Scientist: A methionine offers its flexible, greasy side chain from a helix near the end of our target, ribosome-binding factor A from Chitinophagia. The candidate partner is a helical minibinder of 71 residues.

The target sequence, possibly one domain of the protein, is: MEENKRQKQVGQLIAEEMSDIFQKEGINIIEGGMVSISKVMVTPDLLEARVYLSFFKIKNATDLLHKITDRTGEWRKALGSRVKNQLRRIPNLTFYEDDTLDHVEKMNDIFKKIEEERISREALKENTGE

The starting binder is: SFVERMLKKARKQRKKAIEFLKSGNTDEKEARMILFKALNAYHQVKNNGDEEELEEAIELFKDVAEALFGN

Predicted structure:
């Protein structure tokens, strides 16, 4: 189940370029939340790319995933324009929600720690005469 | 290398986040963009980097998030 070196290289390229595409289209910050590309997995023949998306503070991630998927042709065209000199063929794109608990949990832990620290700072300000 | 480039991007966002905080900037869209770029870099280091690189990426992202939402 290990990706070969070429698969990893193509996946890394697509992840980086798709992140820039989403940024330019404003899709990275939508509905009061964020959409980020977690990972891209490419088939051994390099013709298919599975793009995993992380949704943060998105009320209906399934609906947003459908909206992103409906524009797959647009994303593939934009990707092709950016990587045509690096890839012989532009892989077909399929989008998935990243449901890896470890990834989501680490993000939530980070935000939880920040919020706890913020609350503690506000409490200290109220008790400045300590 | 790819991971080194991602760490460089993450360090850039940390610098921007600190600057955002110091300037008293309250532009929510700008803050979210900084966070998005830092998060993207973090994801790539997590999936492609070694343990030492991941530790750096975690600290960089923590610094970004704290600067943007710690006040």
């Amino acid at each position: 189940m290990e990706e070969n070196k070429r698969q990893k290289q193509v996946g890394q390229l697509i992840a980086e370029e798709m992140s820039d595409i989403f940024q330019k289209e404003g899709i990275n910050i939508i509905e009061g939340g964020m959409v980020s590309i977690s990972k891209v997995m490419v088939t051994p023949d390099l013709l298919e790319a599975r793009v995993y998306l992380s949704f943060f503070k998105i009320k209906n991630a399934t609906d947003l995933l459908h909206k992103i998927t409906d524009r797959t042709g647009e994303w593939r065209k934009a990707l092709g324009s950016r990587v045509k000199n690096q890839l012989r063929r532009i892989p077909n794109l399929t989008f998935y929600e990243d449901d890896t608990l470890d990834h989501v949990e680490k993000m939530n832990d980070i935000f939880k720690k920040i919020e706890e620290e913020r609350i503690s700072r506000e409490a200290l300000k109220e008790n400045t005469g300590e | 290398s790819f991971v080194e480039r991602m760490l460089k991007k993450a360090r850039k966002q940390r610098k921007k986040a600190i600057e955002f905080l110091k300037s008293g900037n309250t532009d929510e869209k700008e803050a979210r963009m900084i966070l998005f770029k830092a998060l993207n870099a973090y994801h790539q280091v997590k999936n492609n980097g070694d343990e030492e690189e991941l530790e750096e990426a975690i600290e960089l992202f923590k610094d970004v998030a704290e600067a943007l939402f710690g006040n």

How are the variants judged?

Colleague: Every structure and binding verdict here comes from computation, with no experimental measurement behind it. Each trial mutates the best binder so far, the template, and is compared with it.

Scientist: Take K9A, in the binder's first helix. What is the predicted effect on binding?

Colleague: None. The starting design has no reliable placement on the target, so there is no telling what Lys9 touches. The small Ala9 makes no lasting contact, and the template stays.

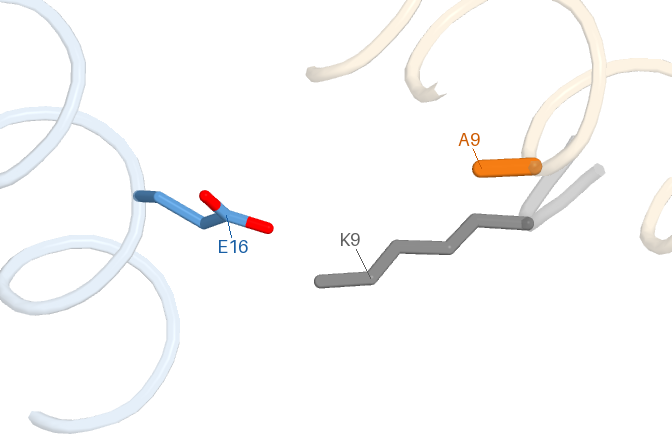
K9A near target Glu16, with the old side chain in gray, the new one in orange and target residues in blue. Dashes in these pictures mark polar contacts in a single prediction; the text follows the consensus of the predictions, so the two can differ.

Scientist: Is R32V, in the second helix, a neutral change for binding?

Colleague: Yes, it is predicted to be neutral. A long, charged side chain becomes a short, branched hydrophobic one, but the binder's position is uncertain with either. Arg32 remains.

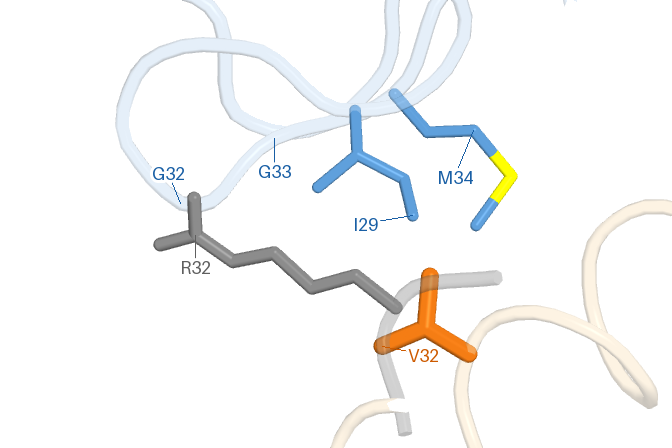
R32V with target Ile29, Gly32, Gly33 and Met34.

Scientist: Does R5V outperform the template?

Colleague: No, it is predicted to underperform. The first helix loses a positive charge and gains valine, which generally suits helices less well. Either might matter, but neither design docks reliably, so contacts cannot explain the decline. Arg5 stays.

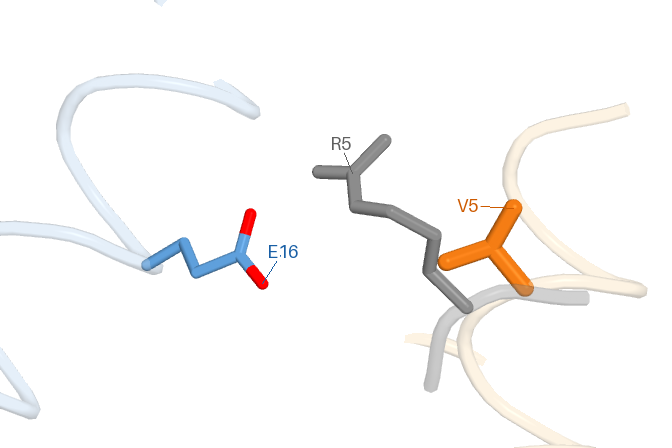
R5V with target Glu16.

Scientist: Up, down or flat: predicted binding after Q13N?

Colleague: Flat. The mutation shortens an amide side chain in the first helix. Gln13 has no dependable contacts to compare, and Asn13 makes no steady one. The template is unchanged.

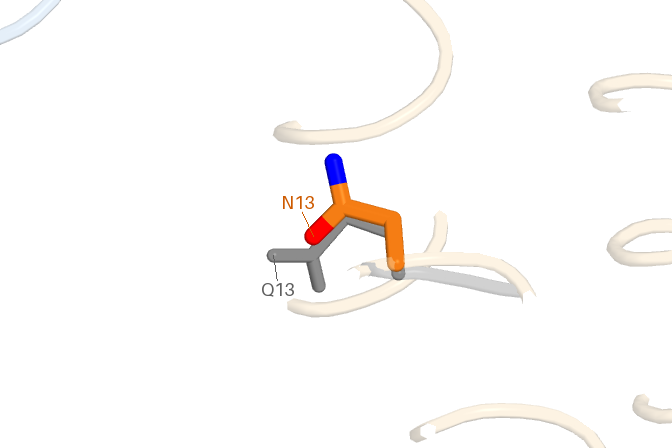
Q13N, with the old binder overlaid on the new pose and no target residue near enough to draw.

Scientist: Does N47D favour binding or disfavour it?

Colleague: Neither, the prediction suggests. Aspartate adds a negative charge to the second helix with little change in size, and how the binder sits remains unresolved. Asn47 is kept.

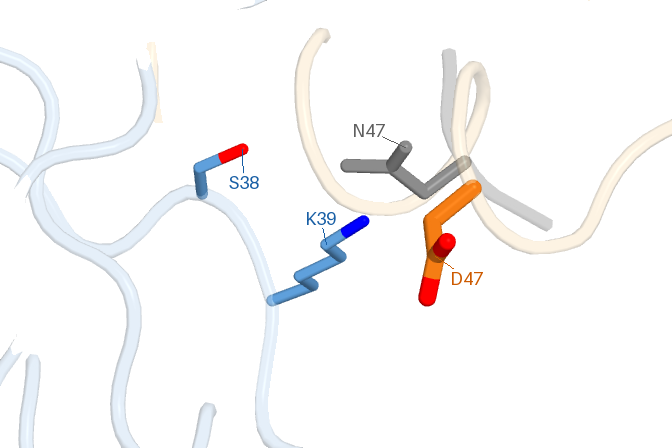
N47D with target Ser38 and Lys39.

Scientist: Give me a verdict on the predicted consequence of H43F.

Colleague: Improvement. With His43 the binder has no clear placement, whereas Phe43, in the second helix, rests against the target's strand residues Ser38 and Ser54 and its helical Leu101. A larger, less polar ring plausibly fits better where those elements meet. This variant becomes the template.

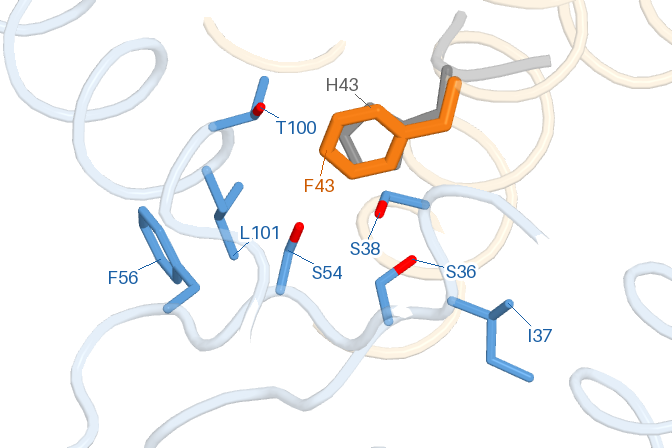
H43F among target residues including Ser38, Ser54 and Leu101.

Scientist: Is L35I+N48A neutral as far as binding goes?

Colleague: No, it is predicted to be severely detrimental. In the template's second helix, Leu35 lies against target Met34, while Asn48 touches and hydrogen-bonds to target Gln12. With both mutated, the binder no longer has a reliable pose. Isoleucine branches closer to the backbone and alanine lacks the amide, so either could be responsible. Both are discarded.

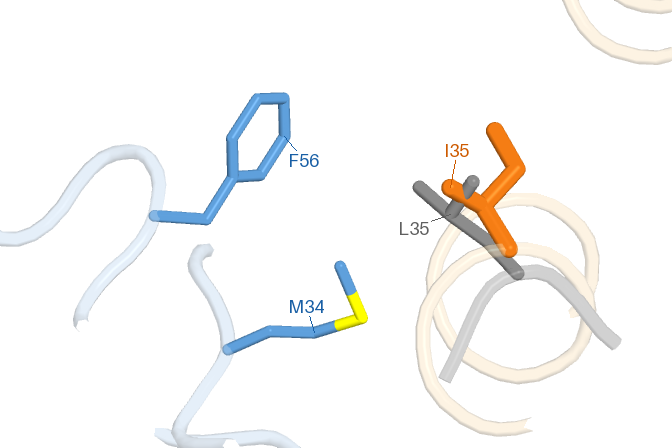
L35I with target Met34 and Phe56, the variant overlaid on the earlier design's pose.

Scientist: Does E59S, in the third helix, outperform the template?

Colleague: No, they are predicted to perform alike. Neither Glu59 nor Ser59 keeps in touch with the target. Elsewhere, binder Met33 loses target Ile29 and binder Phe36 loses target Ser36, at no evident cost. Glu59 stays.

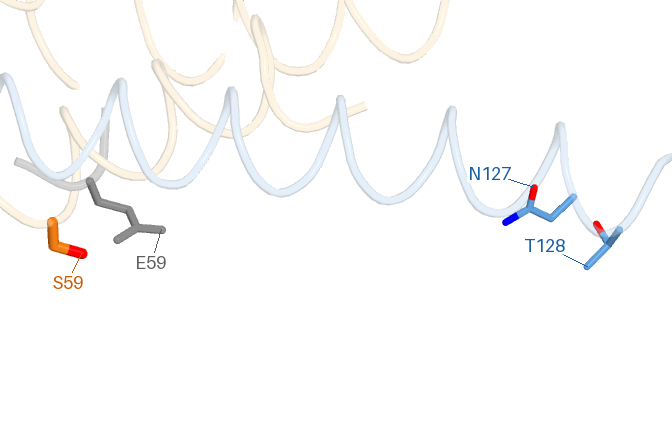
E59S with target Asn127 and Thr128.

Scientist: Is binding up, down or flat after F43Y?

Colleague: Flat, as modelled. Tyr43 keeps the ring's contacts with target Ser38 and Ser54, adds a hydrogen bond to the latter, and meets target Ser36 and His103 instead of Leu101. Binder Asn71 also gains a backbone hydrogen bond with target Arg121, while binder Lys62 approaches the like-charged target Lys113. Gains and losses may cancel, and either six-membered ring seems acceptable. Phe43 remains.

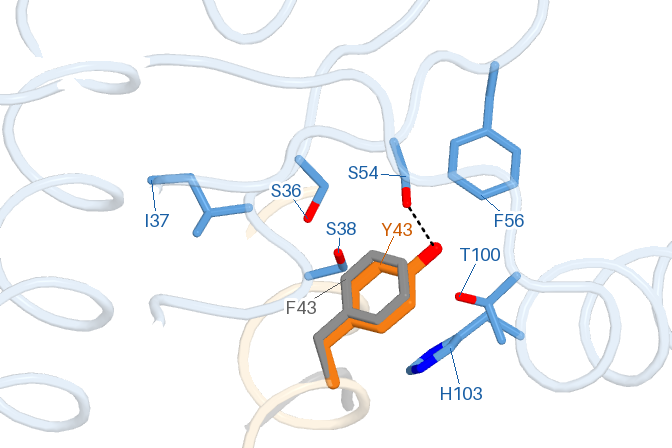
F43Y among target residues including Ser36, Ser38, Ser54 and His103.

Scientist: Does G70E favour or disfavour predicted binding?

Colleague: Neither, it seems. Gly70, in the binder's terminal loop, has no persistent contact, and Glu70 only grazes target Arg121. The opposite charges form no salt bridge, and the template stands.

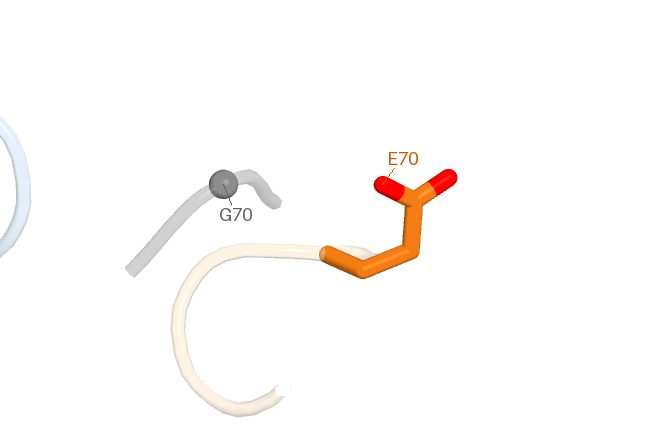
G70E, with the old binder overlaid on the new pose and no target residue near enough to draw.

Scientist: What is the predicted consequence of R32S+M33W?

Colleague: Decline. Binder Arg32 lies against the target's loop residues Ile29 and Gly32 and hydrogen-bonds to that glycine's backbone, while binder Met33 meets target Gln23 and Ile29. The variant cannot be placed with confidence. Serine may be too small or tryptophan too bulky, but this trial cannot separate them. Neither is kept.

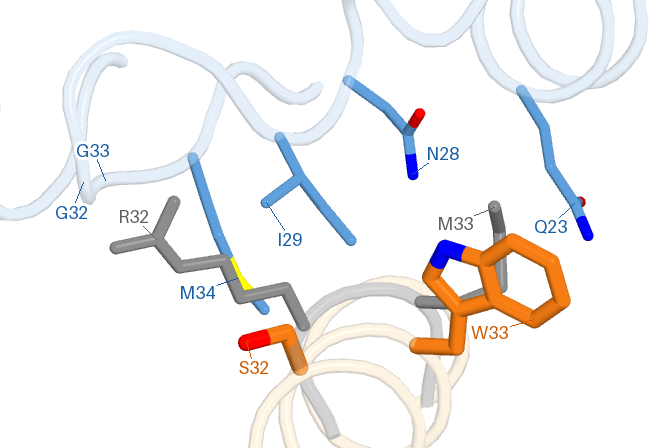
R32S+M33W with target residues including Gln23, Ile29 and Gly32.

Scientist: Is R32L a neutral change?

Colleague: No, it is predicted to be beneficial. Leu32 gives up arginine's contact and hydrogen bond with target Gly32 but stays against target Ile29. Meanwhile, target Ser36 gains a hydrogen bond from binder Asn40 and loses its contact with binder Phe36. Leucine's nonpolar, helix-friendly side chain may suit the neighbouring isoleucine. Valine brings no such gain, though it is shorter and its trial uses a template without Phe43. R32L is carried forward.

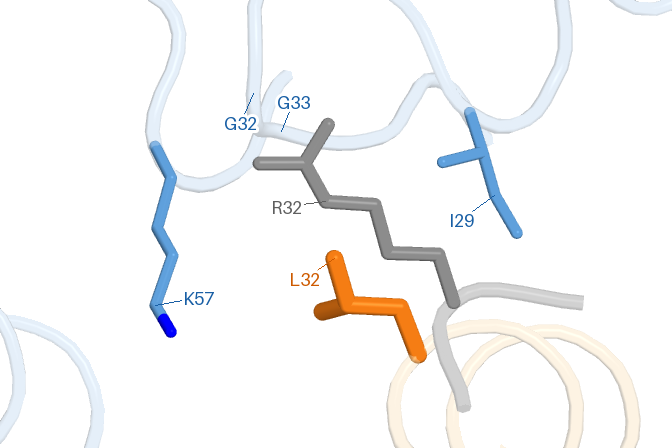
R32L with target Ile29, Gly32, Gly33 and Lys57.

Scientist: Does Y42V+F61V outperform this template?

Colleague: No, it is expected to underperform. Binder Tyr42, in the second helix, and Phe61, in the third, both press on target Met107, the methionine you began with, and Phe61 also reaches target Ile110. Val42 merely brushes the methionine, while Val61 keeps it but loses the isoleucine. Other contacts shift too, including a new hydrogen bond from binder Gln44 to the backbone of target Ile37. Valines probably cover this hydrophobic helix less fully than rings, although neither mutation can be blamed alone. Both rings stay.

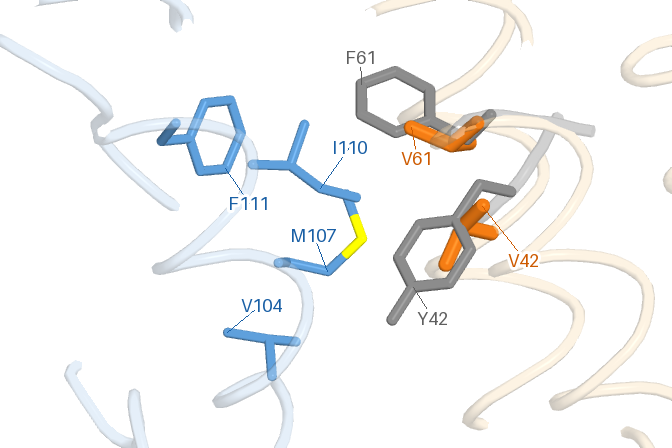
Y42V+F61V with target Val104, Met107, Ile110 and Phe111.

Scientist: Up, down or flat: predicted binding after K46H+N48Y?

Colleague: Up, by a wide margin. In the second helix, Lys46 forms a salt bridge with target Asp102, whereas His46 rests on target Thr100. Tyr48 loses asparagine's hydrogen bond to target Gln12 but lies against both that residue and target Lys8. Binder Phe36 gains target Ser36, binder Leu39 gains target Leu101, and binder Phe43 trades target Ser36 for Thr100. Broader packing may outweigh the lost polar bonds, which must compete with water. The credit belongs to the pair, and both enter the template.

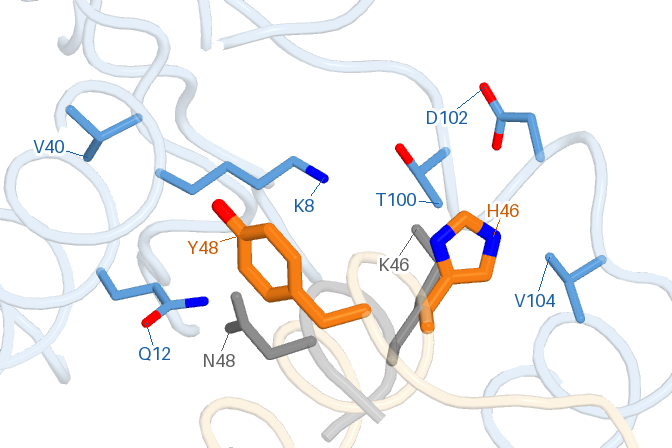
K46H+N48Y with target residues including Lys8, Gln12, Thr100 and Asp102.

Scientist: Does Y42N favour binding or disfavour it?

Colleague: It strongly disfavours it in the prediction. Like Tyr42, Asn42 touches target Met107, and it adds a hydrogen bond to target His103. But contacts rearrange elsewhere: binder Glu28 loses its salt bridge with target Arg118, and binder Leu35 trades target Ile114 for Phe111. I infer that a large ring beside the methionine helps seat the binder, which also fits the trial containing Val42. Tyr42 stays.

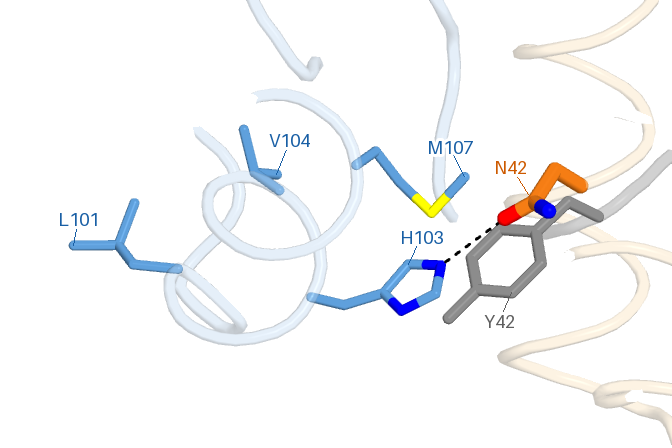
Y42N with target Leu101, His103, Val104 and Met107.

Scientist: A verdict on the predicted consequence of L68H?

Colleague: Decline, and a steep one. Leu68, in the third helix, only skims target Arg121, and His68 holds no contact. The salt bridge from binder Glu28 to target Arg118 disappears, while binder Phe43 gains target Ser36. The local contacts do not explain so large a drop; perhaps leucine supports the binder's own fold. Leu68 is retained.

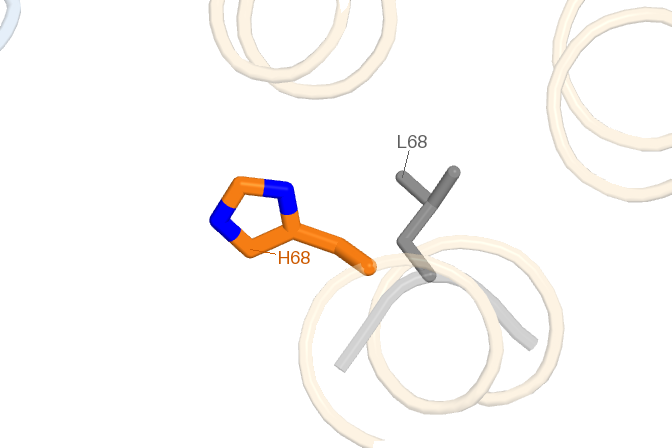
L68H, with no target residue near enough to draw.

Scientist: Is Q44I, in the second helix, neutral for binding?

Colleague: No, it is predicted to be highly detrimental. Gln44 and Ile44 both make only glancing contact with target Ala15, Ile37 and Ser38, which explains little. Nearby, binder Leu39 loses target Ser36 and Leu101, and binder Phe43 trades target Thr100 for Ser36 and His103. The branched, nonpolar side chain might shift how the helix sits. Gln44 stays.

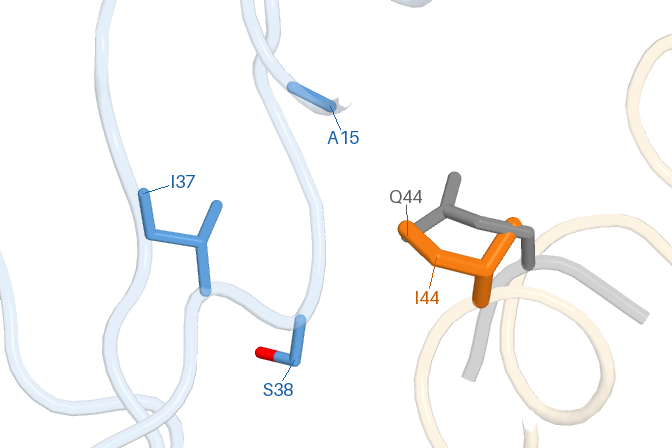
Q44I with target Ala15, Ile37 and Ser38.

Scientist: Which design comes out best overall?

Colleague: The one carrying R32L+H43F+K46H+N48Y. It is predicted to bind far better than the start, and its modelled interface is confident.

Its sequence is: SFVERMLKKARKQRKKAIEFLKSGNTDEKEALMILFKALNAYFQVHNYGDEEELEEAIELFKDVAEALFGN

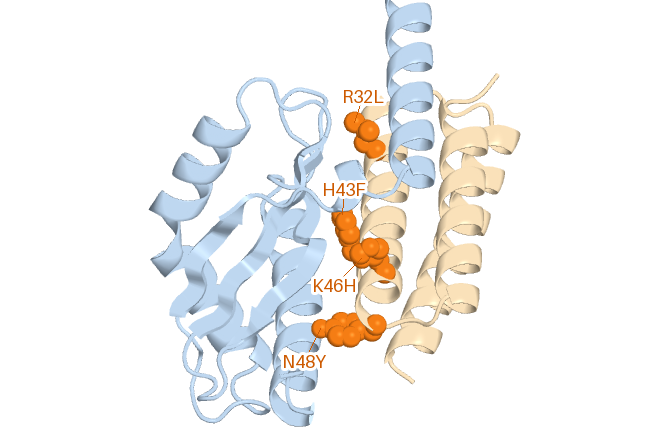
The whole final complex, with the target pale blue, the binder pale orange and the side chains that differ from the start as orange spheres.

Scientist: So what does this target want from a binder?

Colleague: The predictions favour a largely hydrophobic second helix laid across the target's strands and neighbouring helices. They prefer phenylalanine or tyrosine at binder position 43, against target Ser38 and Ser54, and leucine at 32, beside target Ile29. Binder His46 and Tyr48 are favoured as a pair, the first on target Thr100 and the second on target Lys8 and Gln12. Binder Leu35, Phe36 and Leu39 fill the middle, around target Met34, Ser36 and Leu101.

Target Met107 appears best served by the rings of binder Tyr42 and Phe61, with binder Ala65 and Phe69 continuing the cover over target Ile114. Polar contacts complete the model: binder Arg5 and Lys9 pair with target Glu16, binder Glu28 pairs with target Arg118, and binder Asn40 hydrogen-bonds to target Ser19 and Ser36.

On the binder, the predictions argue against shrinking Tyr42, against R5V, L35I+N48A and R32S+M33W, and against Q44I or L68H, however slight those positions' contacts look. They favour keeping broad, well-fitted packing over giving it up for an extra hydrogen bond.